# Swapping residues in a nanobody against a DUF4286 protein

The target is a bacterial DUF4286 domain-containing protein.

Target sequence: MATVLFMVKASIPKEKEEAFNRWYDEVHVPMFLQFNGAVSARRYKAILGEDKYQYLAMYELKDEATFQKLMDSDHFKALKADYDAKFGSVSERARVAYVQVFP

Starting nanobody, numbered sequentially along the chain: QVQLQESGGGLVQPGGSLRLSCAASGFTFSRYFMYWVRQAPEKGLEWVSTIGLDNDDTYYKDSVKGRFTVSRDNAKNTLYLQMNSLKPEDAAQYYCAKLKPIPRGGAIRPGDFLYRGQGTQVTVSS

Every structure and binding outcome here is a computed prediction, not a measurement.

## Step 1: F33R and D57Y

With F33R in CDR1 and D57Y in CDR2, the nanobody is less likely to bind, by the model. In the starting design, its F33 rests against R22, E26 and V27 on a target helix, while its D57 forms a salt bridge with the target's K86.

The swaps replace an aromatic ring with a flexible positive side chain and take away the lysine's negative partner. The model cannot place the variant reliably, and either swap could be responsible. The starting design remains the running best.

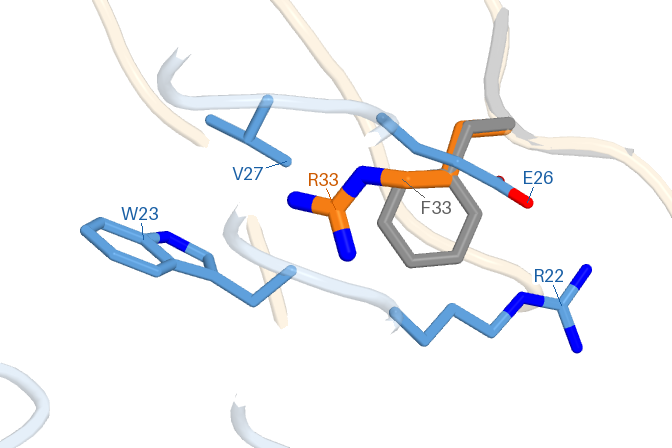
F33R laid onto the earlier design's pose, with the old side chain in gray, the new one in orange, and target residues R22, W23, E26 and V27 in blue. Here and below, any dashes link polar atoms that lie close in one sampled model; a bond that most other predictions lack is treated as absent in the text.

## Step 2: I108M

I108M, in CDR3, makes the modelled interaction stronger. Isoleucine touches the target's L33 and shares a backbone hydrogen bond with A41 on a target strand. Methionine keeps both and also reaches the target's V29 and P30, probably because its longer, unbranched chain fits further into this nonpolar patch.

Elsewhere, the binder's Y35 gains a hydrogen bond to the target's E26, and the backbone of its G106 gains one to the target's R42. M108 is carried forward.

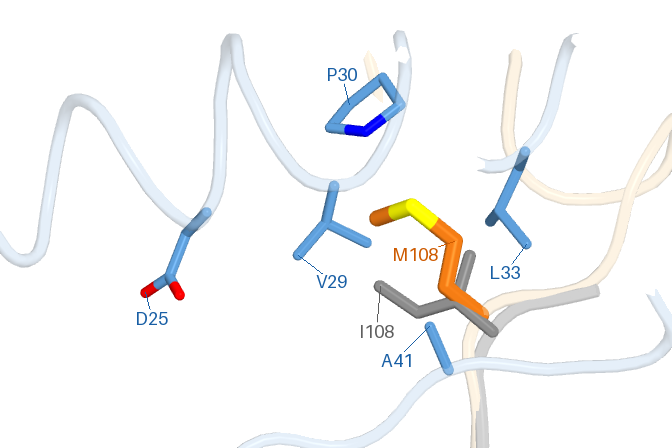
I108M with target residues D25, V29, P30, L33 and A41.

## Step 3: A107S

After A107S, next door in CDR3, the modelled interaction gets weaker. Alanine and serine both lie against the target's R42. The binder's R109 also stops sitting close to that arginine, which should if anything ease repulsion, so the contacts do not explain the result. The running best keeps A107.

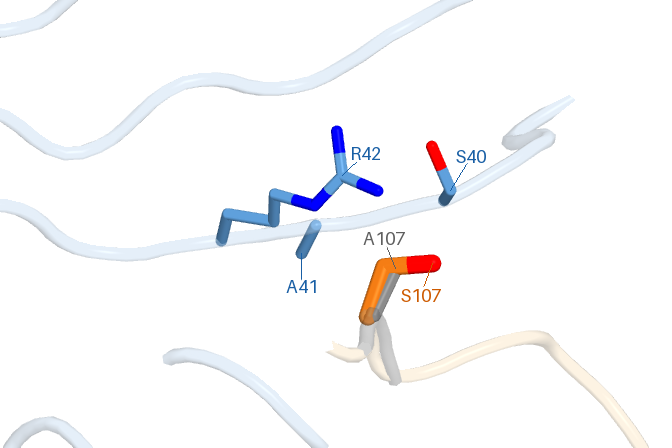
A107S beside target residues S40, A41 and R42.

## Step 4: F33K

F33K leaves the nanobody far less likely to bind, by the model. The CDR1 phenylalanine spreads across the target's R22, E26 and V27, whereas the lysine variant has no dependable predicted placement.

A positive charge might look like a good match for E26. But charged side chains also have hydrocarbon stems, and a broad ring probably covers those stems and the nearby valine better than a thin lysine can. F33 stays.

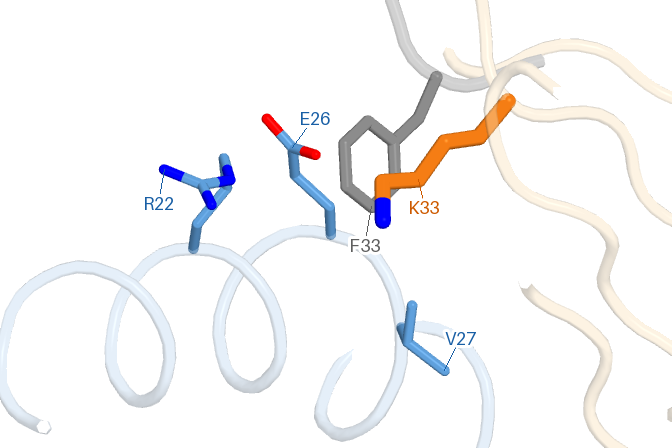
F33K with target residues R22, E26 and V27.

## Step 5: D57Y

On its own, D57Y makes the modelled interaction much weaker. The CDR2 aspartate pairs with the target's K86, while tyrosine gives up that salt bridge and leans on the target's D82.

The losses extend further. The binder's R31 and L53 lose their contacts with the target's R22, and its W47 loses a backbone hydrogen bond to the target's Q34. This suggests that the bulky ring shifts the nanobody as well as removing a useful charge. The swap is dropped.

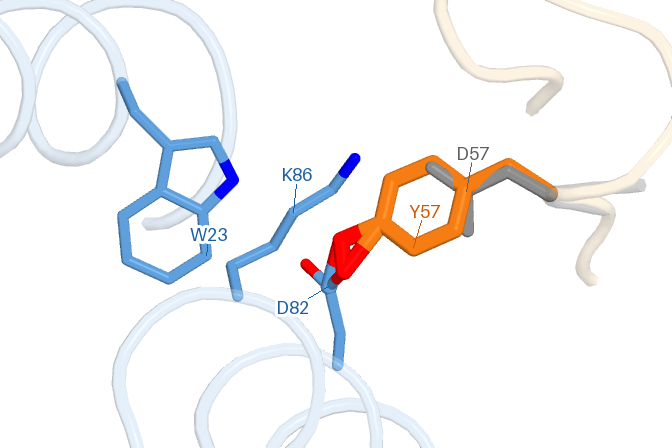
D57Y with target residues W23, D82 and K86, with the old binder laid onto the new pose.

## Step 6: M108D

The model rates M108D as far less likely to bind. Methionine nestles among the target's V29, P30 and L33, with its backbone bonded to A41. With aspartate, no convincing complex emerges.

A short, charged side chain would have to shed water to enter this greasy patch and would get little in return, which is the likely problem. The running best retains M108.

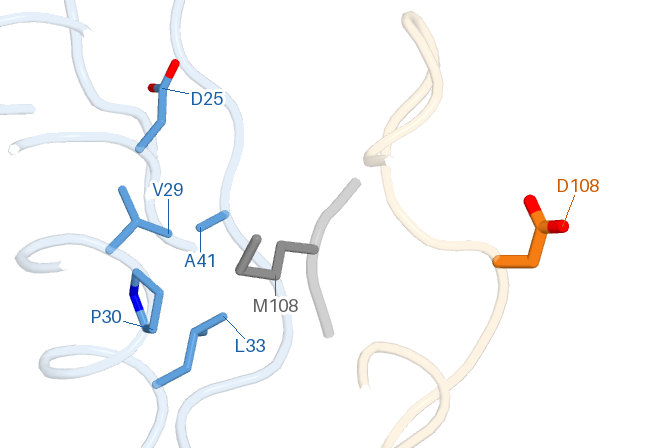
M108D laid onto the earlier design's pose, with target residues D25, V29, P30, L33 and A41.

## Step 7: L53V and P110L

Pairing L53V in CDR2 with P110L in CDR3 weakens the modelled interaction. Leucine 53 lies against the target's R22, which the shorter valine only grazes. Proline 110 touches the target's L33, A38 and V39, while leucine there keeps L33 but trades the others for Q34.

The binder's Y59 gains a hydrogen bond to the target's W23, but the bonds that Y35 and G106 acquired in step 2 disappear. Either swap could account for the decline, and neither is kept.

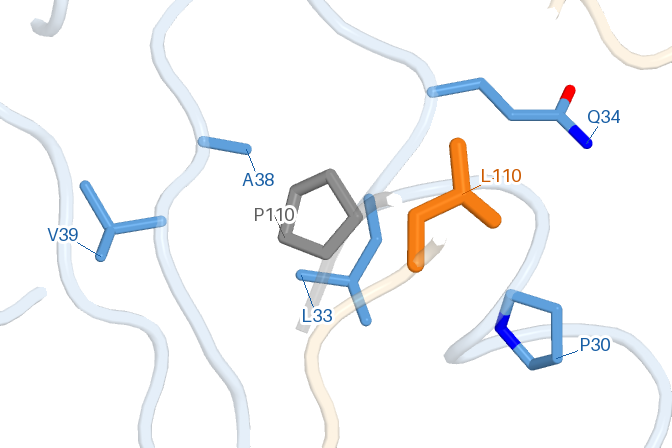
P110L among target residues P30, L33, Q34, A38 and V39.

## Step 8: G52E

With G52E in CDR2, the design is more likely to bind, by the model. Glycine makes no consistent contact with the target. Glutamate stretches past the target's V27, touching it, and forms a salt bridge with K86. Both halves of the side chain seem useful: a nonpolar stem for the valine and a negative tip for the lysine.

The binder's Y59 rearranges, exchanging its hydrogen bond to the target's K86 for one to W23, and its packing against W23 for M31. The binder's Y35 loses the extra bond from step 2. E52 joins the running best.

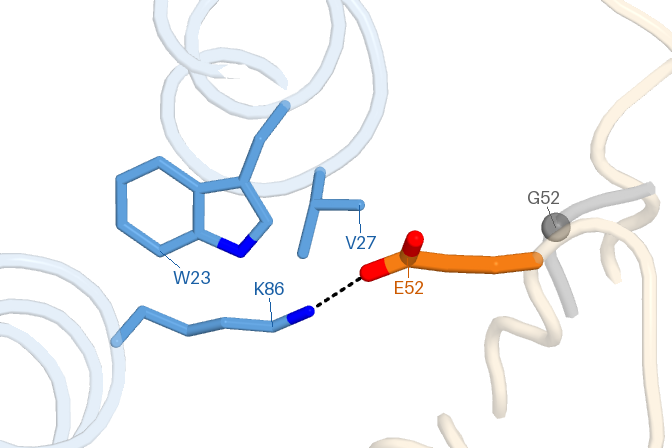
G52E with target residues W23, V27 and K86.

## Step 9: P110A

P110A strengthens the modelled interaction. In the running best, this CDR3 proline touches only the target's L33. Alanine keeps that contact, adds one with the target's V39, and bonds to V39 backbone to backbone.

Proline has no backbone NH to donate, whereas alanine does, which may be what lets the loop pair with the target strand. A110 is carried forward.

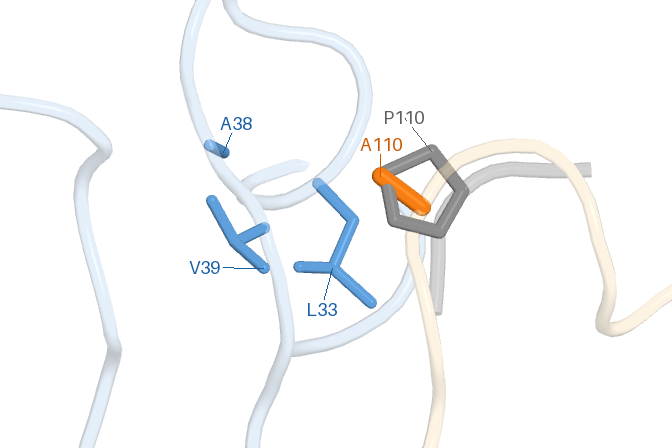
P110A beside target residues L33, A38 and V39.

## Step 10: A110L

When A110L follows at the same position, the modelled interaction gets much weaker. Leucine still touches the target's L33 and adds Q34, but loses both the packing and the backbone bond that alanine has with V39. The binder's F113 also comes away from the target's P30 and L33, and its G106 loses the bond to the target's R42.

Leucine makes the same contacts as in step 7, and appears too bulky to let CDR3 lie close to the strand. Alanine stays.

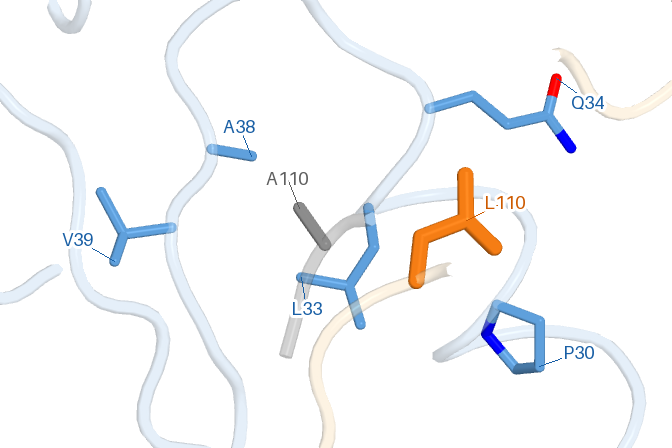
A110L among target residues P30, L33, Q34, A38 and V39.

## Step 11: R109Q

R109Q leaves the nanobody about as likely to bind as before, by the model. The CDR3 arginine sits near the target's R42, another positive charge. Glutamine removes that pairing but only brushes the target's L33, V39 and S40. The repulsion may simply be mild, as it often is between flexible side chains in water. The running best keeps R109.

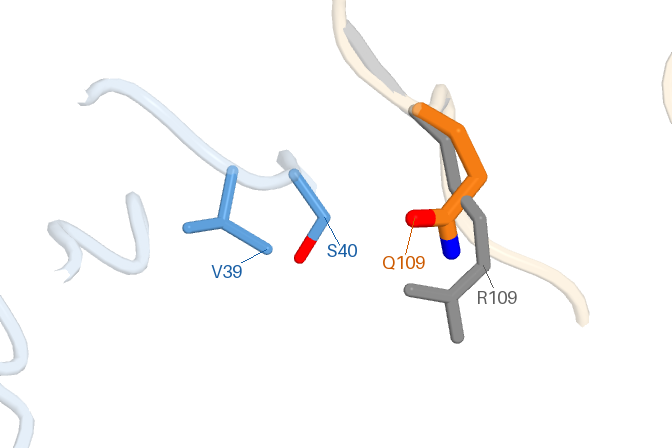
R109Q with target residues V39 and S40.

## Step 12: Y35K

Y35K, in CDR1, makes binding far less likely in the model. Tyrosine hydrogen-bonds to the backbone of the target's E26, and so does lysine, which also touches the target's P30. The binder's L99 gains contact with P30 too, while its A110 loses the target's L33.

These modest changes do not explain so large a drop. One possibility is that a charge is costly to bury where a neutral ring used to fit. Y35 is retained.

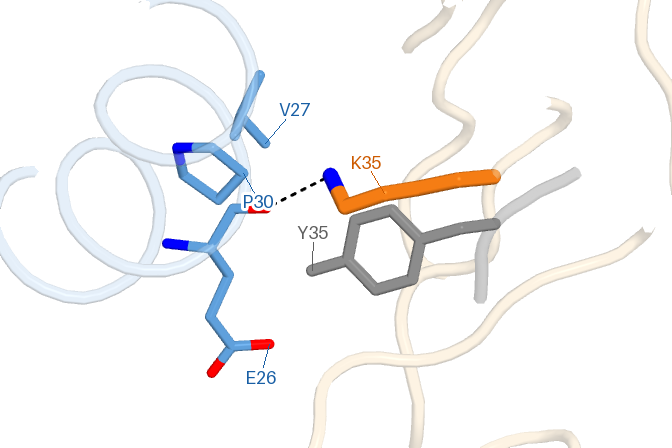
Y35K with target residues E26, V27 and P30.

## Step 13: Y32I and F33N

Together, the CDR1 swaps Y32I and F33N make the modelled interaction much weaker. Tyrosine 32 only skims the target's R22, and isoleucine has no lasting contact. At position 33, asparagine replaces the ring's packing across the target's R22, E26 and V27 with a hydrogen bond to E26. The target's R22 gains a salt bridge to the binder's D54 but loses its bond to the binder's R31 backbone.

Losing the ring is a plausible cause, in line with steps 1 and 4, though Y32I may contribute. Both swaps are discarded.

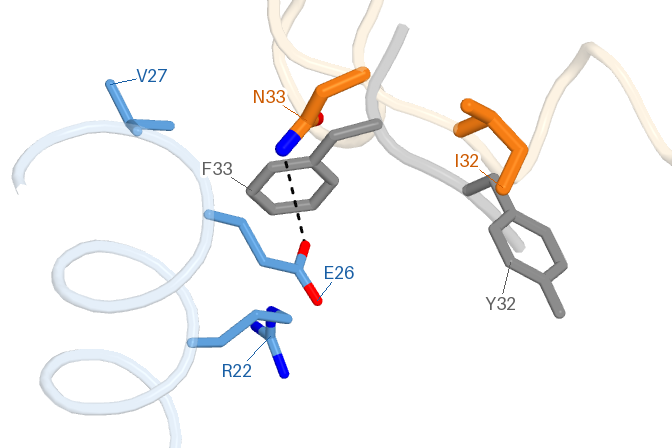
F33N and Y32I with target residues R22, E26 and V27.

## Step 14: E52N

By the model, E52N is far less likely to bind than the running best. Glutamate touches the target's V27 and pairs with K86, while asparagine holds on to nothing consistently. A new contact between the binder's Y59 and the target's D82 does not make up for it.

Like the original glycine, asparagine lacks glutamate's reach and charge, which suggests that one or both matter here. E52 stays.

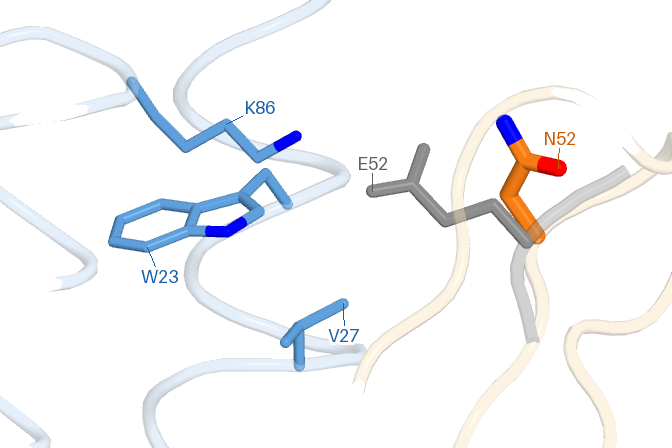
E52N with target residues W23, V27 and K86.

## Step 15: G106E and A107E

With G106E and A107E in CDR3, the modelled interaction is essentially unchanged. Position 106 keeps its backbone bond to the target's R42. At 107, where alanine simply touches R42, glutamate adds a salt bridge to it, along with packing and a hydrogen bond to the target's S40.

The added contacts bring no clear benefit, perhaps because the cost of pulling charged groups from water cancels their value. Neither swap is adopted.

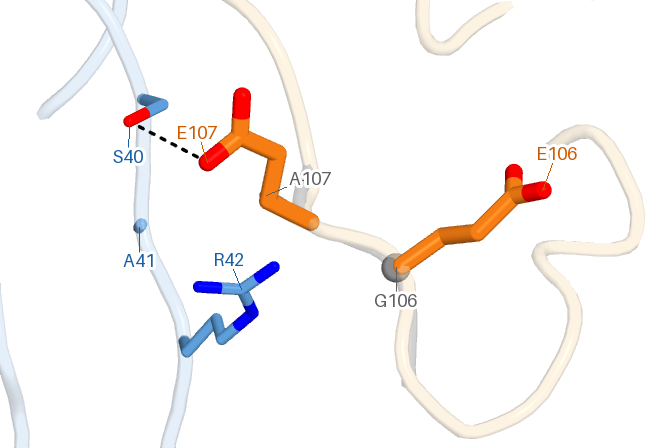
A107E and G106E beside target residues S40, A41 and R42.

## Step 16: G106Q and A107P

G106Q and A107P, at the same positions, make the nanobody more likely to bind, by the model. Glycine 106 bonds through its backbone to the target's R42. Glutamine hardly reaches that residue, and the binder's G105 takes over the bond. Proline 107 keeps alanine's contact with R42 and adds the target's S40.

Proline may stiffen the loop in a shape that suits the strand, but neither swap is tested alone. Both enter the running best.

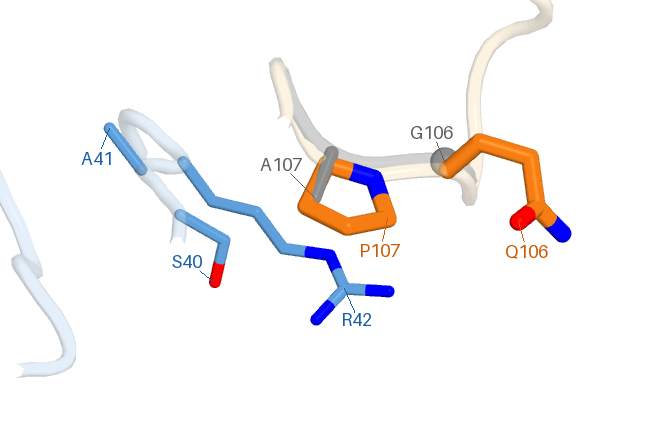
A107P and G106Q beside target residues S40, A41 and R42.

## The design with G52E, G106Q, A107P, I108M and P110A

The best design overall carries these five swaps. By the model, it is far more likely to bind than the start, and its interface is predicted with confidence.

Final sequence: QVQLQESGGGLVQPGGSLRLSCAASGFTFSRYFMYWVRQAPEKGLEWVSTIELDNDDTYYKDSVKGRFTVSRDNAKNTLYLQMNSLKPEDAAQYYCAKLKPIPRGQPMRAGDFLYRGQGTQVTVSS

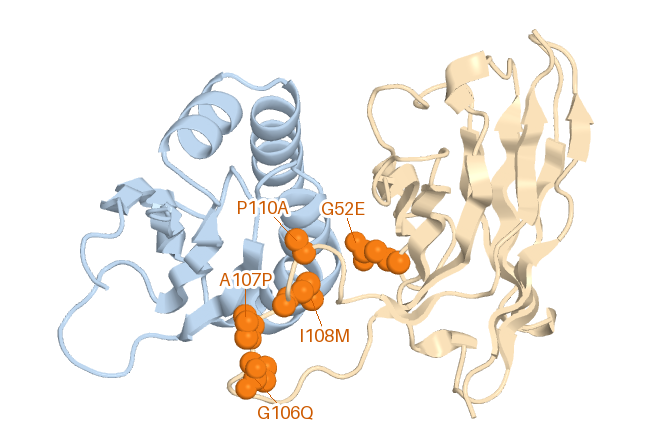
The whole final complex, with the target in pale blue, the binder in pale orange, and side chains that differ from the start as orange spheres.

## What this target wants from a binder

Along the target's helical R22, E26 and V27, the predictions favor aromatic binder residues: F33 for broad packing and Y35 for a bond to the E26 backbone. The binder's R31, L53 and L99 also touch this stretch, and its framework W47 meets the target's M31 and Q34. Near the target's K86, they favor acidic side chains, a long E52 together with D57, while the binder's Y59 hydrogen-bonds to the target's W23 and K86.

In CDR3, the predictions favor nonpolar M108 and F113 over the target's P30 and L33, and a small alanine at 110. The backbones of the binder's A110, M108 and G105 bond to the target's V39, A41 and R42, respectively. Q106 and P107 are favored as a pair, while adjusting charge near R42 makes little predicted difference.

The swaps to avoid, by the model, are charged or small polar replacements for the ring at 33, lysine at 35, neutral residues at 52 or 57, serine at 107, aspartate at 108 and a bulky leucine at 110.